Side-chain substitutions in a minibinder against Mycoplasma mobile MraZ

The target is the transcriptional regulator MraZ from Mycoplasma mobile. The site is broad, covering several helices, strands and loops as well as both ends of the chain, and mixes hydrophobic with charged residues. All structures and effects described here are computed, and none rests on a binding measurement.

Target sequence: MFGSYEKTLDSKNRLVIPSKFRDELGETFYITLGFEKSLEFRSKKSFEEFSNKISSNNLLDSKMRELSRYIFANTIEVSSDKLGRVIILDNLLKKAEIEKDAVIVGVGNKAELWSKEKFEKITNIYENEENIKKLTQELFEKGAVL

Starting binder, 76 residues with three helices: GPYSPEIERFLDRLANIKDPNEFMARFAAREMRARLEEAPSLEEAIEGLAEVVRIERALYALMRLGQRLKAEREAQ

In silico complex, binder last:
């Protein structure tokens, strides 16, 4: 999934899923609370892969059990309607600080839902060569790509 | 080009990744594991995972930039 789409949540907290994302997400998919005040949308397959990464870590570590509870307690399985709309639980929207104006962005195997205001802040880092240089240097230091 | 030769080589390598989603899955799993093993608390674990998510987003953005630059070179 790629691209960004401005969306407005309706009075029933319904979001129209971009047509380009519907086939990859499927009719039934998962919404999780992200780690950055966002919501993350995953197909069933993508969510199983994500949850396995979390669950496969050290079972004897209590913080890992707490992290798993935090993630799964803030996860819902949702189904889109015939118009490609999904109802988003109000509690998840509040935790992500998302009101009416939102942006949904494709990030490979997931989509991210942001308040429009926050999305504008995070996209500014890619508009400037100096920021690109800093980001590239950091990724070199982490050994991300040869 | 608009970037230094070092940056252009990095972007070109990202643009030529054969299976970007499989690459990102392996990279993210490694980074998540490293941060989770080092975190002393739930709060620090969440912060570490937030950093991994920021890095994933950055890598996908740089992959698209590298692909755009490659397409522009081939169009000339």
């Amino acid at each position: 999934m790629f691209g960004s789409y401005e969306k407005t949540l309706d009075s029933k907290n319904r979001l129209v899923i971009p047509s380009k994302f519907r086939d990859e997400l499927g009719e039934t998919f998962y919404i999780t609370l992200g780690f950055e005040k966002s919501l993350e949308f995953r197909s069933k397959k993508s969510f199983e892969e994500f949850s396995n990464k979390i669950s496969s870590n050290n079972l004897l570590d209590s913080k890992m059990r707490e992290l798993s509870r935090y993630i799964f307690a803030n996860t819902i399985e949702v189904s889109s309607d015939k118009l490609g709309r999904v109802i988003i639980l109000d509690n998840l929207l509040k935790k992500a600080e998302i009101e009416k104006d939102a942006v949904i962005v494709g990030v490979g195997n997931k989509a991210e839902l942001w308040s429009k205001e926050k999305f504008e802040k995070i996209t500014n880092i890619y508009e400037n060569e100096e920021n690109i240089k800093k980001l590239t240097q950091e990724l070199f230091e982490k050994g991300a790509v040869l | 080009g608009p970037y230094s030769p070092e940056i252009e080589r990095f972007l070109d390598r990202l643009a030529n990744i054969k299976d970007p989603n499989e690459f990102m899955a392996r990279f993210a799993a490694r980074e998540m594991r490293a941060r989770l093993e080092e975190a002393p608390s739930l709060e620090e674990a969440i912060e570490g995972l937030a950093e991994v998510v920021r890095i994933e987003r950055a890598l996908y953005a740089l992959m698209r930039l590298g692909q755009r630059l490659k397409a522009e070179r081939e169009a000339q």

Each candidate adds substitutions to the running best, initially the starting binder, and is compared with it.

The first candidate combines A50F, R57Y and L65W in helix 3 and is predicted to be strongly deleterious. In the starting binder, A50 lies against target F35, while R57 forms salt bridges with target E36 and E112 and rests on W114. Binder L65 only grazes target I132. The candidate cannot be placed on the target reliably, so its contacts are unknown. Three new aromatic rings may overcrowd this face.

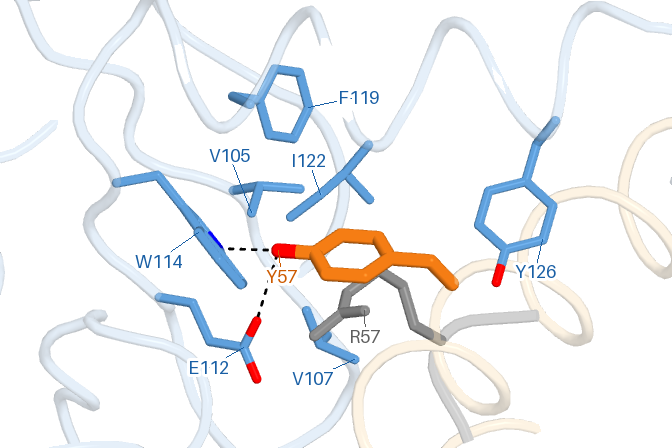
Binder substitution R57Y, with the old side chain in gray, the new one in orange, and target residues including E112, W114 and F119 in blue. Dashes in these pictures mark polar contacts in a single prediction; the text counts only contacts that most of the models share.

R13V, A39E and L59D together are predicted to impair binding severely. Originally, binder R13 contacts target L146, the A39 backbone hydrogen-bonds to target K63, and L59 sits against target L139 and A144. Again no dependable pose emerges. A carboxylate in the hydrophobic surroundings of position 59 is a plausible cause, although the three effects cannot be separated.

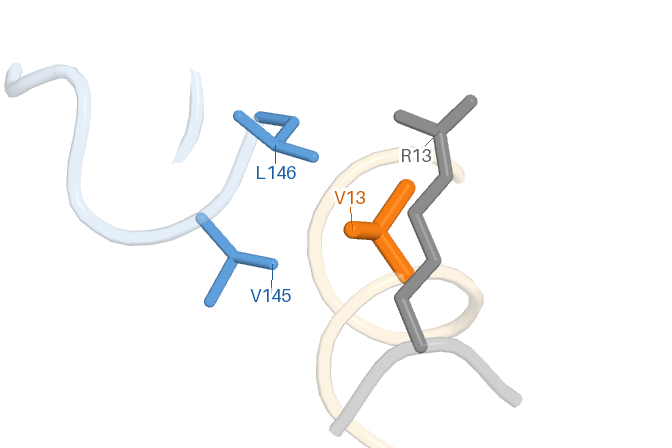
R13V near target V145 and L146, with the candidate laid onto the pose of the earlier design.

A candidate with L36M, S41Q and L49W is predicted to destabilize the complex. Binder L49 touches target F35 and L67, and tryptophan extends this to F50, I54 and I71. However, binder M36 keeps only target M64, losing L67 and the backbone hydrogen bond to K63, and packing on target K53 and Y70 is reduced elsewhere. Position 41 remains peripheral. The large indole may gain its contacts by displacing its neighbours.

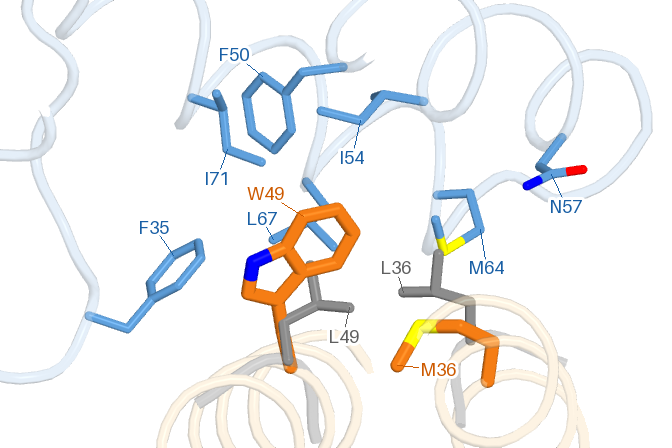
L49W and L36M with target residues including F35, F50, M64 and L67.

The predicted effect of E31P, L49V and L59F is neutral, and the starting binder remains the running best. Binder V49 retains target F35 but not L67, F59 retains target L139 but not A144, and position 31 gives up a marginal contact with target K142. New contacts from binder S4 and I7 to target E129 may offset these losses.

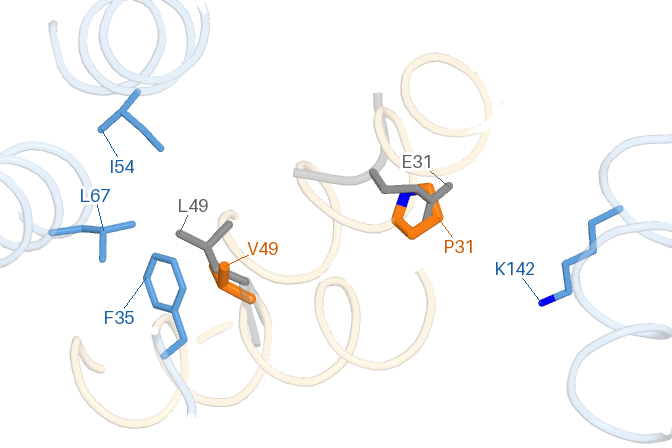
L49V and E31P with target F35, I54, L67 and K142.

R30Q, R57V and A58Y are predicted to improve binding, and this candidate becomes the running best. Binder V57 gives up the salt bridges to target E36 and E112 and instead sits among W114, F119 and I122. Binder Y58 adds target I122 and I125 to the L135 contact made by alanine, while Q30 loses a hydrogen bond to the target G143 backbone. A gain despite these polar losses suggests that the patch around target W114 suits a compact hydrophobic group better than a long charged one.

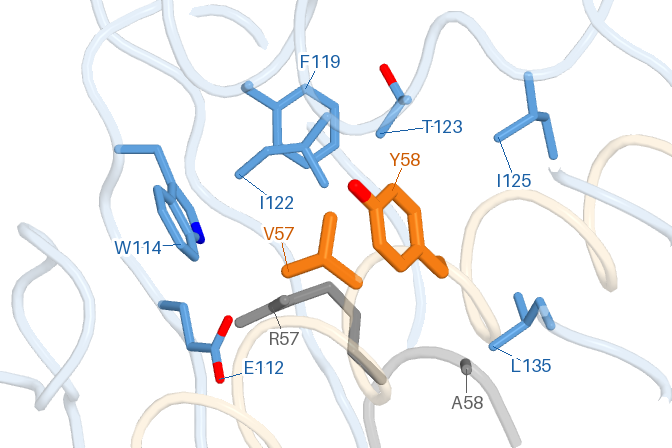
R57V and A58Y with target residues including W114, F119, I122 and L135.

Adding I55L and Y58G is predicted to be beneficial, and both are carried forward. Binder L55 keeps target K142 and also reaches E138, presumably along the aliphatic parts of these side chains. Glycine at 58 loses the tyrosine's packing and only brushes target Y126 and L135. That ring is therefore dispensable in this combination, and removing it may let helix 3 settle more comfortably.

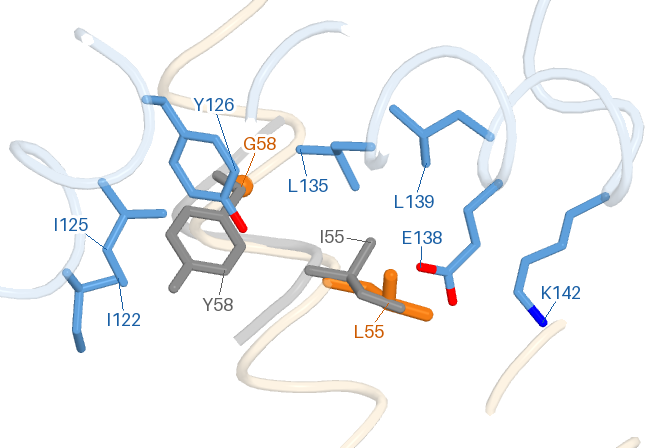
Y58G and I55L with target residues including I122, L135, E138 and K142.

L49M with V53S is predicted to leave binding essentially unchanged and is not retained. Binder M49 stays on target F35 and exchanges L67 for F50. Serine at 53 loses the valine's packing against target E36 and W114, keeping only glancing contacts. Either both positions have some latitude or the two effects cancel.

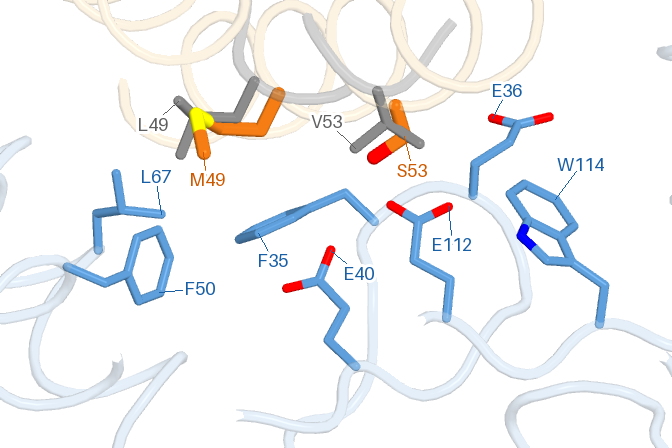
V53S and L49M with target residues including F35, E36, F50 and W114.

Together, N21S, A29G and A61Y are predicted to stabilize the complex, giving a new running best. Binder A61 contacts only target Y126, whereas tyrosine also covers T123 and hydrogen-bonds to the Y126 backbone. At binder position 21, serine keeps the hydrogen bond to the target M1 backbone and trades the one to F2 for G108, against which binder A25 now rests. Position 29 stays marginal. Both the added aromatic surface and the shorter polar side chain could contribute.

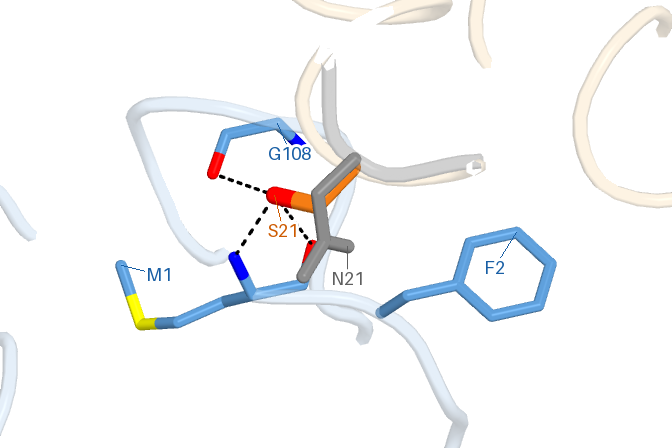
N21S beside target M1, F2 and G108.

For L42V and A50S, the prediction is neutral, and neither is kept. Binder V42 contacts target E66 and L67, as leucine does. Binder S50 preserves the alanine's packing and adds hydrogen bonds to target E36 and the F35 backbone. These bonds may do little more than repay the cost of removing water from the hydroxyl.

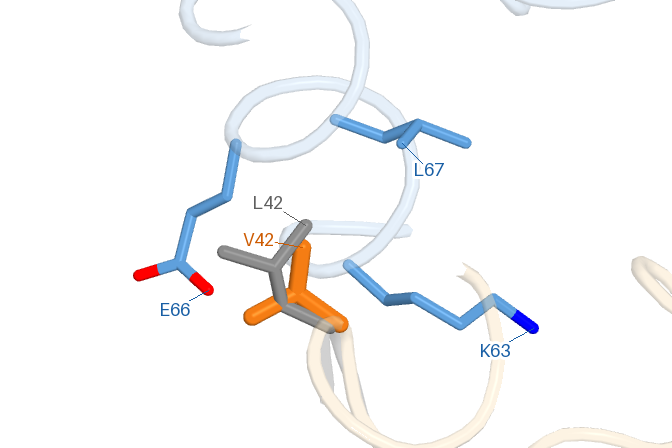
L42V beside target K63, E66 and L67.

L42F paired with L49M is also predicted to be neutral, so the running best stands. Binder F42 adds target Y70 to E66 and L67, and M49 again lies against target F35 and F50. Position 42 appears to accept hydrophobic side chains of quite different sizes, with no evident reward for the extra contact.

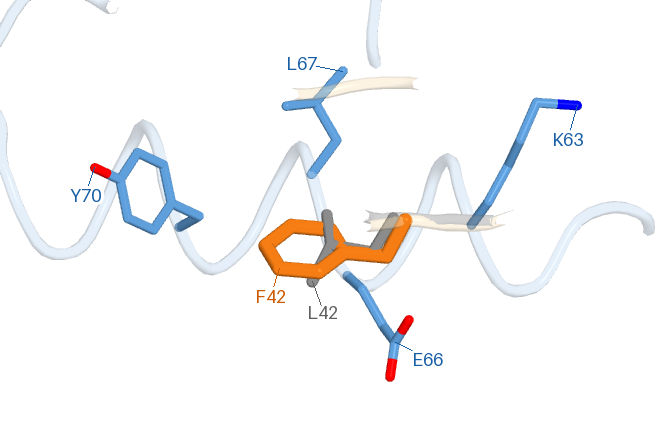
L42F beside target K63, E66, L67 and Y70.

P2K and M63V have no appreciable predicted effect and are set aside. Binder position 2 scarcely reaches target E129 as either proline or lysine, so the added charge forms no salt bridge. Binder V63 preserves the methionine's contact with target F2, although binder Q67 loses its own.

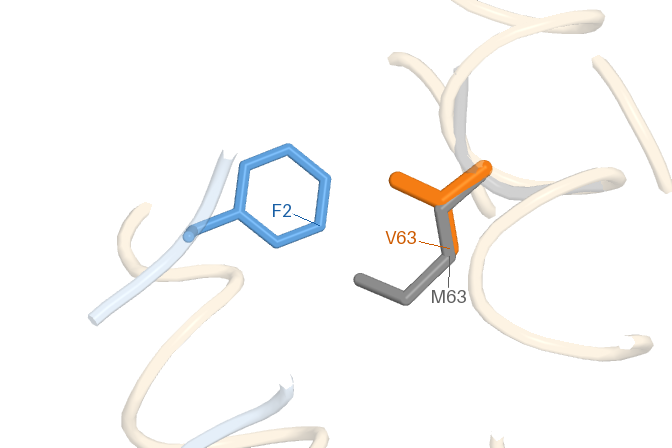
M63V beside target F2.

With F23W and Y60Q, the complex is predicted to be about as stable as before, and the running best is unchanged. Binder Y60 lies over target F2, G3, S4 and V105 and hydrogen-bonds to target S4. Glutamine covers much of the same surface and bonds to the target G3 backbone instead. Binder W23 keeps target L146 and replaces packing on A144 with a hydrogen bond to the V145 backbone. These look like roughly even exchanges.

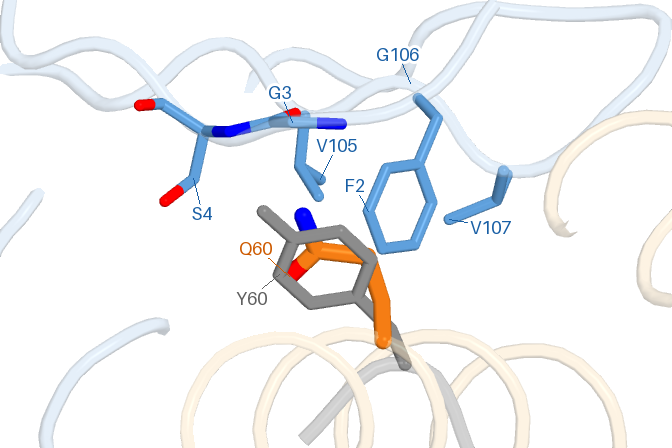
Y60Q with target residues including F2, G3, S4 and V105.

The pair P20V and L49I is predicted to impair binding and is dropped. Both positions keep their partners, target F2 for residue 20 and target F35 and L67 for residue 49, so their own contacts do not explain the result. Binder S21, however, loses its packing on target M1 and its hydrogen bond to G108. Proline may help to position the start of helix 2, though an effect of isoleucine is not excluded.

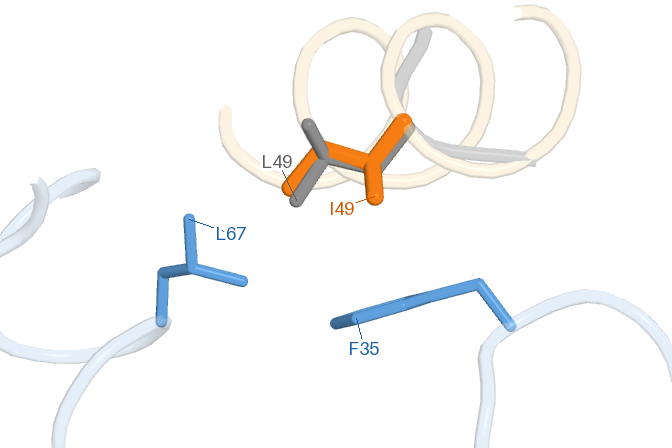
L49I beside target F35 and L67.

Combining P2K, L42F and V57R is predicted to destabilize the complex greatly, and the candidate is discarded. Binder K2 now contacts target E129, and F42 again reaches target Y70. Binder R57 recovers its salt bridges to target E36 and E112, keeps W114 and exchanges I122 for Y126. Because P2K and L42F each appear in neutral candidates, arginine is the likeliest cause. Its salt bridges may not compensate for fitting a bulky, charged group against a largely hydrophobic patch.

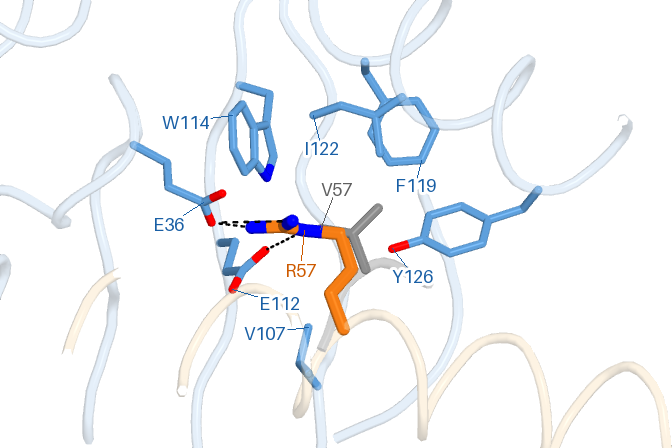
V57R with target residues including E36, E112, W114 and I122.

S4E, Q30K and R64Q are predicted to be neutral overall and are not adopted. Binder E4 keeps its backbone hydrogen bond to target E129 and gains a salt bridge to K133, but repulsion from E129 may cancel that gain. Binder K30 adds a hydrogen bond to the target K142 backbone, and Q64 contacts target F2, as arginine does.

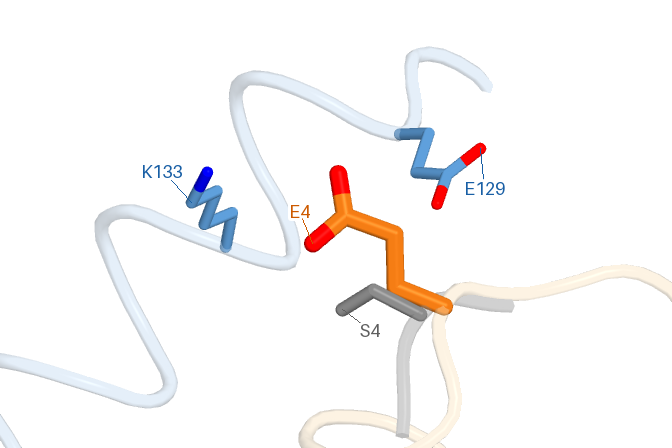
Binder S4E beside target E129 and K133.

L55I with Y61F is predicted neither to improve nor to impair binding, leaving the running best in place. Binder I55 largely withdraws from target E138 and K142. Binder F61 still covers target T123 and Y126 but lacks the hydroxyl that bonds to the Y126 backbone. This suggests that any benefit of tyrosine at 61 comes mainly from its ring.

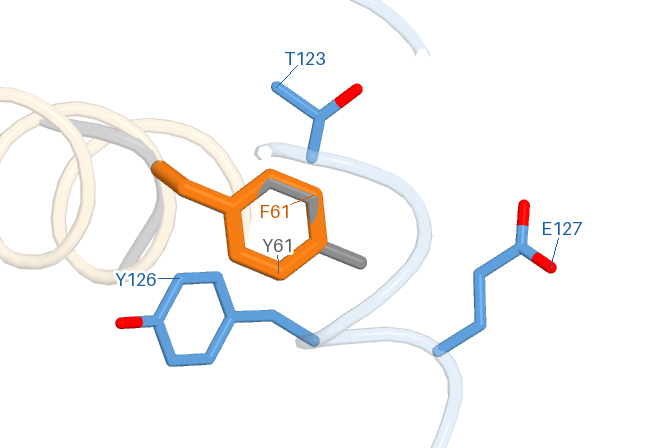
Y61F beside target T123, Y126 and E127.

A candidate carrying L14R, L36V and I46E is predicted to be deleterious and is not kept. Binder R14 makes firmer contact with target L146. Binder V36, like methionine earlier, holds target M64 but loses L67 and the backbone hydrogen bond to K63. Binder E46 leaves target Y70 and places a charged side chain against F35. Either of these last two changes could account for the result.

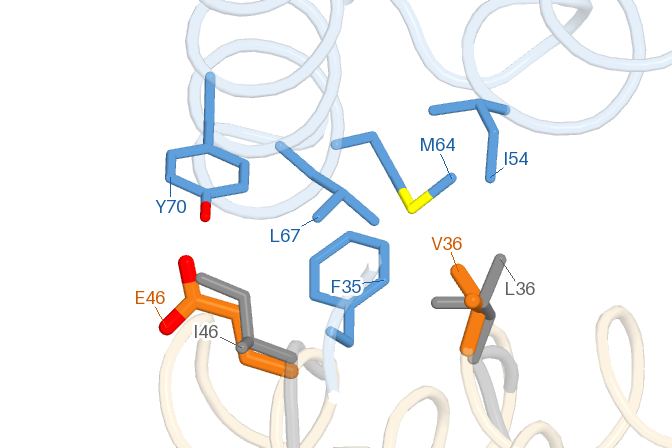
L36V and I46E with target residues including F35, M64, L67 and Y70.

The best design overall is the one completed by N21S, A29G and A61Y. It also carries R30Q, I55L, R57V and A58G relative to the starting binder. It is predicted to bind far better than that binder, and its interface is modelled with confidence.

Final binder sequence: GPYSPEIERFLDRLANIKDPSEFMARFAGQEMRARLEEAPSLEEAIEGLAEVVRLEVGLYYLMRLGQRLKAEREAQ

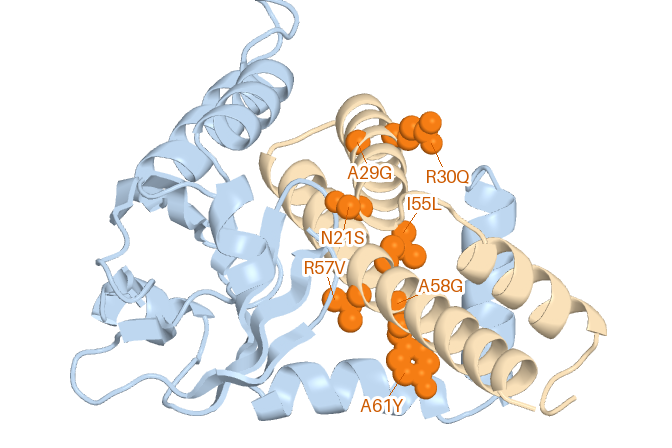
The whole final complex, with the target in pale blue, the binder in pale orange and the side chains that differ from the start as orange spheres.

The predictions favor a largely hydrophobic, closely fitted face on binder helix 3. The clearest preference is for a compact nonpolar residue, valine, at position 57 against target W114 and I122. An aromatic ring at 61 suits target T123 and Y126, and leucine at 55 with glycine at 58 is favored as a pair. Binder Y60 covers the target's N-terminal segment, where glutamine also appears acceptable. Positions 42 and 49 accept several hydrophobic side chains near target L67 and F35, although tryptophan and isoleucine at 49 occur only in candidates predicted to be deleterious.

On helix 2, the predictions favor P20 and a small hydrogen-bonding residue at 21 beside target M1, F2 and G108, along with leucine at 36 against target M64 and L67. Binder I7 and F10, never substituted, complete the interface along the target's C-terminal helix. The models disfavor arginine at 57 and, less certainly, acidic residues at 46 and 59 or aromatics added together at 50, 57 and 65. Extra hydrogen bonds and salt bridges do not reliably improve predicted binding. Because every candidate changes several residues, each positional preference remains an inference.